Student: The target is a GIY-YIG domain-containing protein: MGARHYYVYILASHIGGTLYIGVTNDLIRRVGEHKLKLVEGFTEKYDVVKLVYFEQFDDPENAIKREKRLKKWSRAWKIALIEKDNPGWIDLYPEIAGGGG

The starting antibody Fv, numbered sequentially along each chain, is: VH: QVQLVESGGGVVQPGRSLRLSCAASGFTFPMFFMHWVRQAPGKGLEWVAVINLSGSSSYSVDSVKGRFTISRDNSKNTLFLQMNSLRAEDTAVYYCAKGPGINLFQLQLTVWGQGTTVTVSS VL: QSVLTQPPSVSAAPGQKVTISCSGSSSIVAMGAVSWYQQLPGTAPKLLIYDADFRRSGIPDRFSGSKSGTSTTLGITGLQTGDEADYYCGTPDSNSPGGVFGGGTKLTVL

In silico complex, binder last:
Amino acid sequence: MGARHYYVYILASHIGGTLYIGVTNDLIRRVGEHKLKLVEGFTEKYDVVKLVYFEQFDDPENAIKREKRLKKWSRAWKIALIEKDNPGWIDLYPEIAGGGG
Amino acid sequence: QVQLVESGGGVVQPGRSLRLSCAASGFTFPMFFMHWVRQAPGKGLEWVAVINLSGSSSYSVDSVKGRFTISRDNSKNTLFLQMNSLRAEDTAVYYCAKGPGINLFQLQLTVWGQGTTVTVSS
Amino acid sequence: QSVLTQPPSVSAAPGQKVTISCSGSSSIVAMGAVSWYQQLPGTAPKLLIYDADFRRSGIPDRFSGSKSGTSTTLGITGLQTGDEADYYCGTPDSNSPGGVFGGGTKLTVL
């Protein structure tokens, strides 16, 4: 019941670092899970946990198509996407998680 | 229901100021860049301004730069447009619009308000 | 800077098909970052299509989008009198955080 929201997001290890593209219906929880797994040592090898980009969808099919389309993009295009509105690759998670409490 | 409601429009003389408000409900307002778009009578859509999640950074179209200031109050789920030094060419219906998050690479304005009318005439 | 070119008007009879073009030269357009909006008389714009060909949930499938090279097209089949509206394409500006709309296309259903 009610509207559902879906998110395509990009995690990075650091500015210019390794990228991970994912899709979820609960952005705050999913990114928190990525960060928690790093703290518990399950993902130490990659440390790809900074939320540097996201966009919302009202349709899961389109979110999945967007994720697939982005994964096929060159690295240069992915970087251009991030840097258009987040040139410093700032972790966006504190802003969205702190607002929700 | 996701909803945006503009207010604060009116009739003013050139050189005067107005402040528009946009009340948001039905979504987590701080998660989204917010936009203003205007439409002069009988004309097309013109994008006006955008503001980031916290309100710390914003950008506006050259024709209003220095005169219009976009701002937000995330504790009250409200977007603002302060319009100073109004000119006749600023006469338009002003819409607030919700983007798809931190995504200026996609001009996806998924929710629009009903608009508020600003008329600048002598 | 970025300019999106649309025909100023198109017309067709009920039940027919119409297409509306939107062309621009920026790399953002080539990457498919084009959206389509319908504006019925006296109302706010409504997003129909985004990312060139993603139909928004709840939009009838007689509305479609496609991209070929530097041009993006909105297609409308089975025209109804209720489709009479202004249609705008939009894209992010390639050189600023801002957005750009095309000039709009008035669809008349005769």

Tutor: Every structure and change in binding here is computed, and none is confirmed by measurement.

Student: In the light chain (LC), Asp53 forms a salt bridge with target Arg69. What does mutating aspartate 53 to isoleucine do to the interaction?

Tutor: It is predicted to loosen it, so the start remains our reference, the best design so far. The variant has no reliable pose, but losing the charge that pairs with Arg69 is a plausible cause.

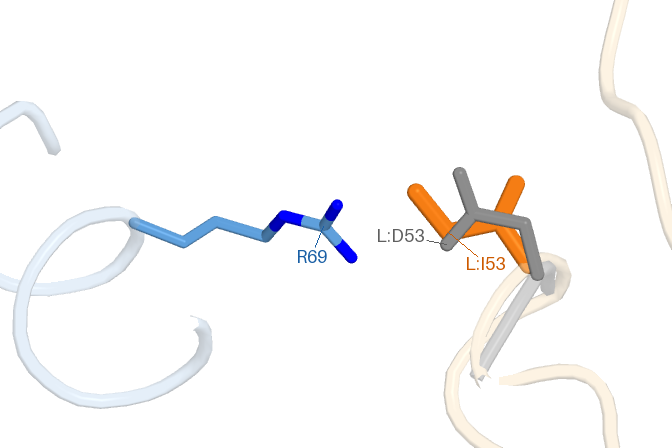
LC aspartate 53 to isoleucine, overlaid on the reference pose near target Arg69, with the old side chain gray, the new orange and target residues blue. In every panel, a dashed line is a polar contact in that particular model; the text counts only contacts that most of the models share.

Student: In the heavy chain (HC), Pro100 shares a backbone hydrogen bond with target Gln56, and Gln108 grazes target Glu55 and Gln56. If I drop proline 100 to alanine plus glutamine 108 to lysine, do I miss a better binder?

Tutor: Yes, predicted binding is far better, and this becomes the reference. HC Ala100 keeps the backbone bond, while HC Lys108 forms a salt bridge with target Glu55 and a hydrogen bond to the Gln56 backbone. The charge pairing probably helps, though this step cannot separate the mutations.

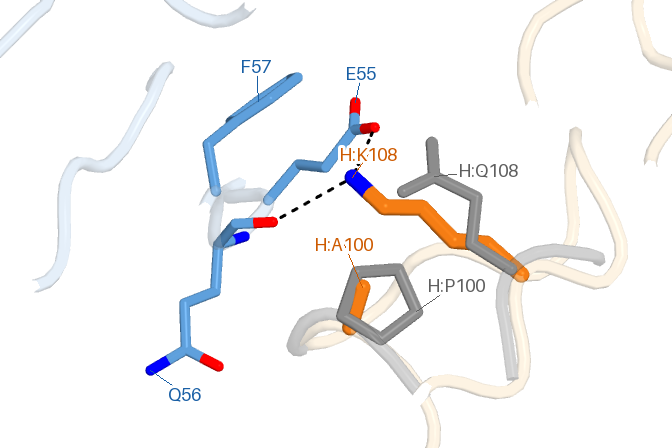
HC proline 100 to alanine and glutamine 108 to lysine, with target Glu55, Gln56 and Phe57.

Student: HC Asn103 touches and hydrogen-bonds to target Glu55. Would asparagine 103 to glutamate bind weaker than the reference, or stronger?

Tutor: Probably neither; the predictions are roughly equal, so asparagine stays. The glutamate bonds to target Tyr53 and pairs with Arg66, but repulsion from nearby Glu55 and Asp85 may cancel the gain.

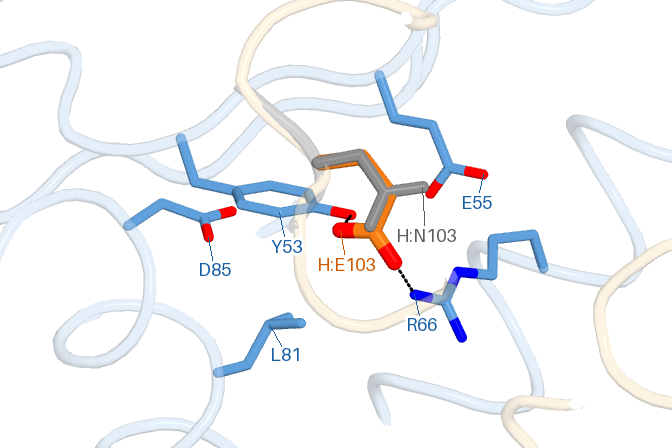
HC asparagine 103 to glutamate, with target Tyr53, Glu55, Arg66 and Asp85.

Student: HC Phe105 rests against target Leu81 and Lys84. Say what phenylalanine 105 to tyrosine does.

Tutor: Nothing notable; the modelled interaction holds, and the reference stands. Tyrosine lies against target Arg66 and Leu81, suggesting that either ring fits.

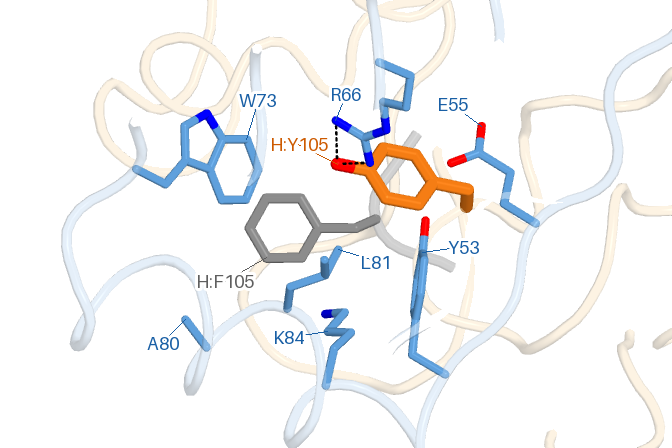
HC phenylalanine 105 to tyrosine, with target Arg66, Leu81 and Lys84.

Student: HC Leu53 contacts target Phe54, and the LC Ser96 backbone bonds to target Lys84. Would skipping HC leucine 53 to serine with LC serine 96 to glutamate cost me a better binder?

Tutor: No, drop it; predicted binding declines. LC Glu96 keeps the backbone bond, but HC Ser53 only brushes target Glu95, and HC Met31 also loses touch with target Phe54. Reduced hydrophobic packing may be responsible, though neither mutation is tested alone.

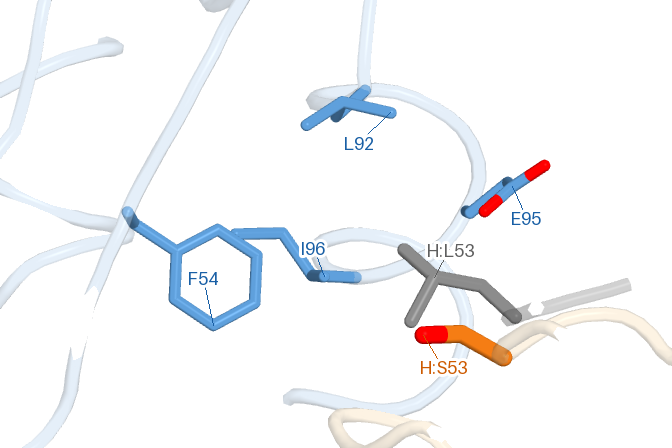
HC leucine 53 to serine, with target Phe54 and Glu95.

Student: LC Tyr50 sits against target Phe57 and hydrogen-bonds to Asn62, while LC Asp53 pairs with target Arg69. Is tyrosine 50 to methionine plus aspartate 53 to asparagine weaker or stronger?

Tutor: Far weaker in the prediction, so neither is kept. LC Met50 contacts both neighbours without the hydrogen bond. LC Asn53 hydrogen-bonds to target Arg69, which loses its salt bridges both here and with LC Asp51. These polar losses probably add up.

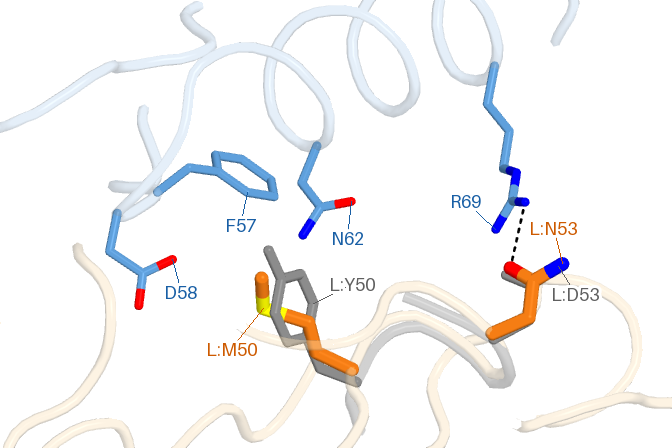
LC tyrosine 50 to methionine and aspartate 53 to asparagine, with target Phe57, Asn62 and Arg69.

Student: LC Phe54 lies across target Phe57, Asn62, Lys65, Arg66 and Arg69, and LC Arg56 forms a salt bridge with target Asp58. What do phenylalanine 54 to histidine and arginine 56 to lysine do together?

Tutor: They greatly loosen the computed interaction and are discarded. A more polar ring might pack poorly there, but without a trustworthy pose the cause stays open.

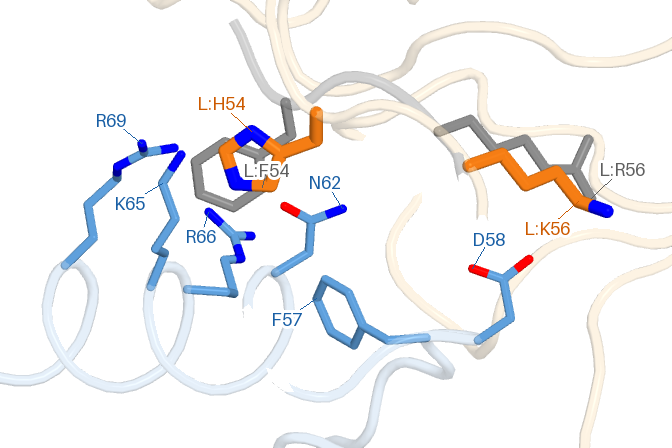
LC phenylalanine 54 to histidine and arginine 56 to lysine, with target Asp58, Asn62, Lys65 and Arg69.

Student: I'm tempted to drop LC phenylalanine 54 to leucine, at that same patch. Would I miss a better binder?

Tutor: Yes, keep it; it is predicted to bind better and becomes the reference. Leucine touches only target Asn62, Lys65 and Arg69. Perhaps it fits more comfortably against the carbon stretches of these helix side chains.

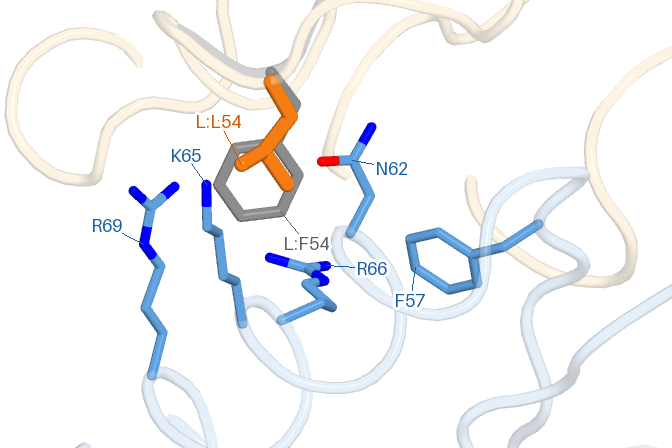
LC phenylalanine 54 to leucine, with target Asn62, Lys65 and Arg69.

Student: LC Tyr50 still meets target Phe57 and Asn62. Would tyrosine 50 to arginine bind weaker or stronger?

Tutor: Weaker, by prediction, so tyrosine stays. Arginine reaches target Glu55 and the Gln56 backbone but gives up the Asn62 bond, and HC Asn103 loses its hold on Glu55. The new salt bridge seems to displace useful contacts.

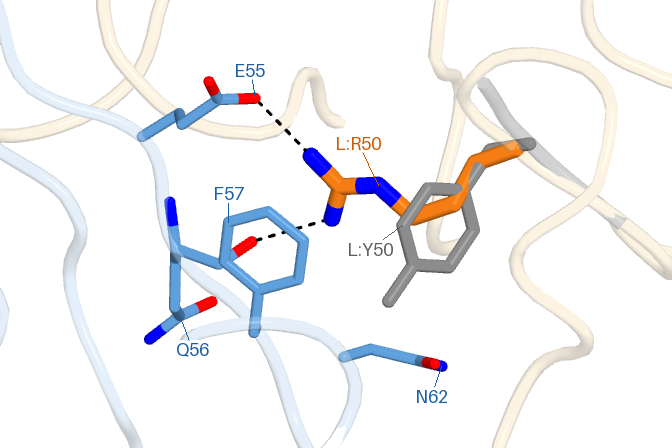
LC tyrosine 50 to arginine, with target Glu55, Gln56, Phe57 and Asn62.

Student: HC Leu104 touches target Asp85 and bonds to it through the backbone. How does leucine 104 to threonine affect the interaction?

Tutor: Predicted binding holds steady, and leucine stays. Threonine adds a hydrogen bond to target Asp85, while HC Ile102 loses contact there, possibly an even trade.

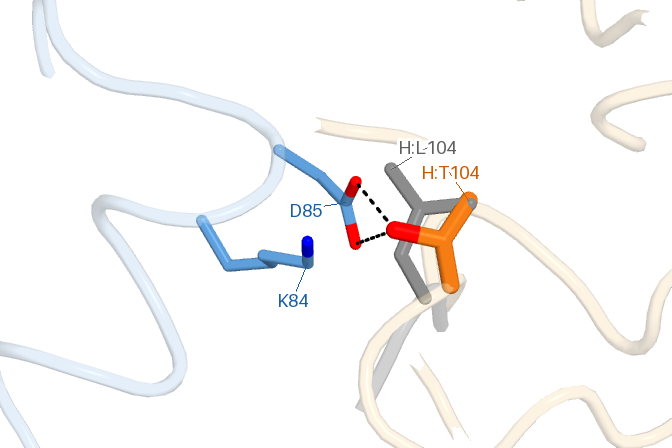
HC leucine 104 to threonine, with target Lys84 and Asp85.

Student: LC Leu54 contacts target Asn62, Lys65 and Arg69. Do I lose anything by dropping leucine 54 to isoleucine?

Tutor: No, drop it; computed binding falls. The Arg69 contact disappears, as does the bond from LC Tyr50 to target Asn62. Branching nearer the backbone probably suits this surface less well.

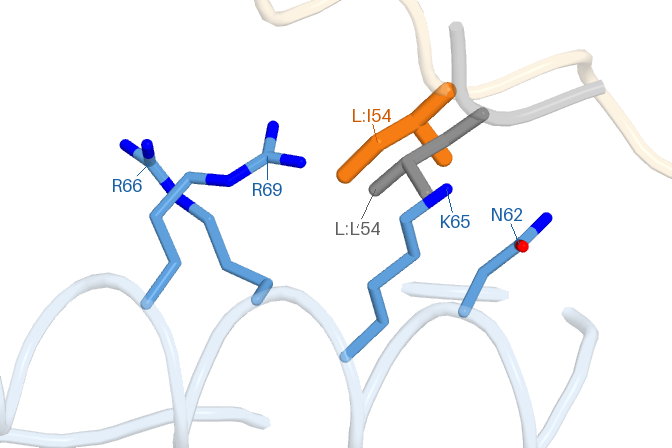
LC leucine 54 to isoleucine, with target Asn62, Lys65 and Arg69.

Student: LC Arg56 pairs with target Asp58. Is arginine 56 to asparagine weaker or stronger?

Tutor: They are expected to be roughly equal, leaving the reference unchanged. Asparagine makes no lasting target contact, so that salt bridge apparently contributes little.

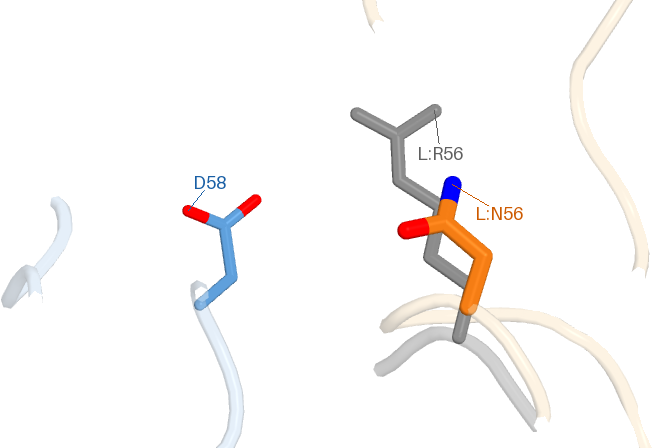
LC arginine 56 to asparagine, with target Asp58.

Student: HC Met31 nestles against target Tyr7 and Ile96. Say what methionine 31 to valine does.

Tutor: It loosens the modelled interaction, so methionine stays. Valine keeps target Ile96 but loses Tyr7, presumably for lack of reach.

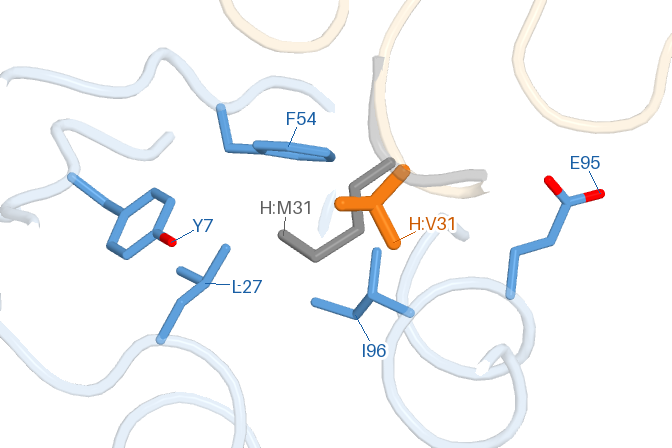
HC methionine 31 to valine, with target Tyr7 and Ile96.

Student: LC Pro92 only grazes target Lys84. Would omitting proline 92 to glycine mean missing a better binder?

Tutor: Yes, predicted binding improves, making this the reference. Glycine hardly touches the target either, but HC Leu53 gains contact with target Glu95, HC Leu104 shifts its packing from Asp85 to Lys84, and HC Gln106 replaces HC Asn103 in bonding to Glu55. A freer backbone may let neighbouring loops settle.

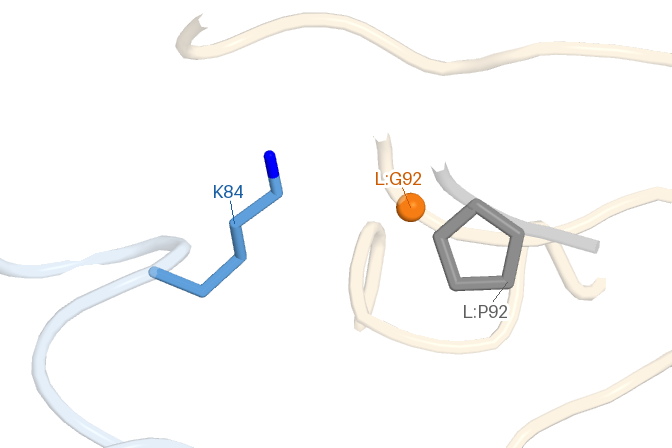
LC proline 92 to glycine, with target Lys84.

Student: HC Ile102 contacts target Tyr53, Phe54, Asp85 and Leu92, and HC Lys108 engages target Glu55 and Gln56. Would isoleucine 102 to threonine with lysine 108 to arginine be weaker or stronger?

Tutor: Neither, according to the prediction, so the reference stands. Threonine keeps a backbone bond with target Phe54 and trades some packing for hydrogen bonds to Phe54 and Asp85, which may compensate. Arginine preserves lysine's bonds and touches target Phe57.

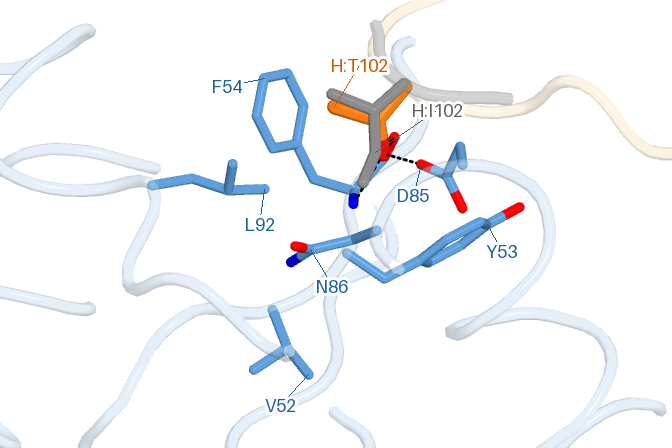
HC isoleucine 102 to threonine, with target Tyr53, Phe54, Asp85 and Leu92.

Student: What does HC lysine 108 to arginine do alone, at that contact with target Glu55 and Gln56?

Tutor: Nothing notable in predicted binding, and lysine stays. Arginine again keeps both bonds and adds target Phe57, while HC Lys98 and HC Gln106 lose hydrogen bonds. Either positive residue seems to serve, implying that the previous step's threonine is also roughly neutral.

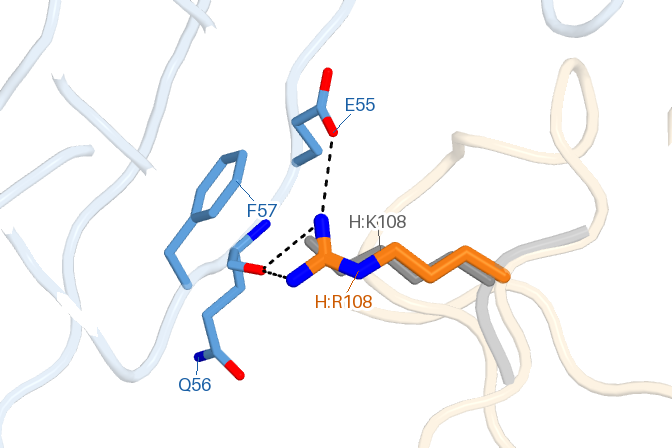
HC lysine 108 to arginine, with target Glu55, Gln56 and Phe57.

Student: Which design ranks best overall?

Tutor: The one with HC Ala100, HC Lys108, LC Leu54 and LC Gly92. It is predicted to bind far better than the start, with a confidently modelled interface: VH: QVQLVESGGGVVQPGRSLRLSCAASGFTFPMFFMHWVRQAPGKGLEWVAVINLSGSSSYSVDSVKGRFTISRDNSKNTLFLQMNSLRAEDTAVYYCAKGAGINLFQLKLTVWGQGTTVTVSS VL: QSVLTQPPSVSAAPGQKVTISCSGSSSIVAMGAVSWYQQLPGTAPKLLIYDADLRRSGIPDRFSGSKSGTSTTLGITGLQTGDEADYYCGTGDSNSPGGVFGGGTKLTVL

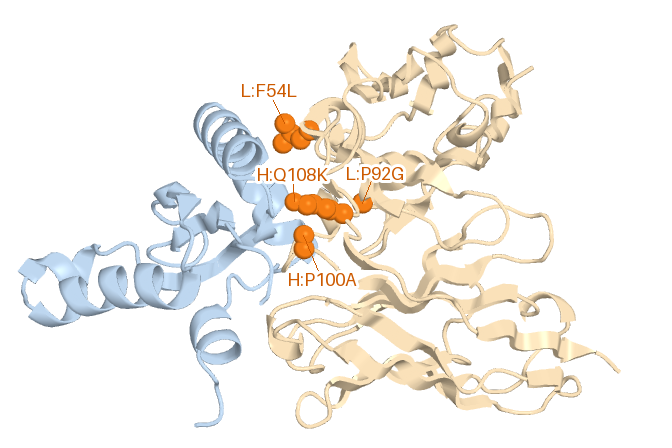
The final complex, with the target pale blue, the binder pale orange and side chains differing from the start as orange spheres.

Student: What does this target want from a binder?

Tutor: Along the target strand from Tyr53 to Phe57, the predictions favor backbone pairing by HC Ala100 and HC Ile102, with a positive side chain at HC 108 facing Glu55. Against the helix bearing Asn62 and Arg69, they favor LC Tyr50, the acidic LC Asp51 and LC Asp53, and leucine at LC 54. They also favor a long hydrophobic side chain at HC 31, glycine at LC 92 and probably leucine at HC 53.

The mutations tried at HC 102 through 105 and asparagine at LC 56 make little predicted difference, so an extra polar bond is no guarantee of improvement. Avoid removing the negative charge facing target Arg69, shortening HC Met31 to valine, or placing arginine at LC 50 or isoleucine at LC 54.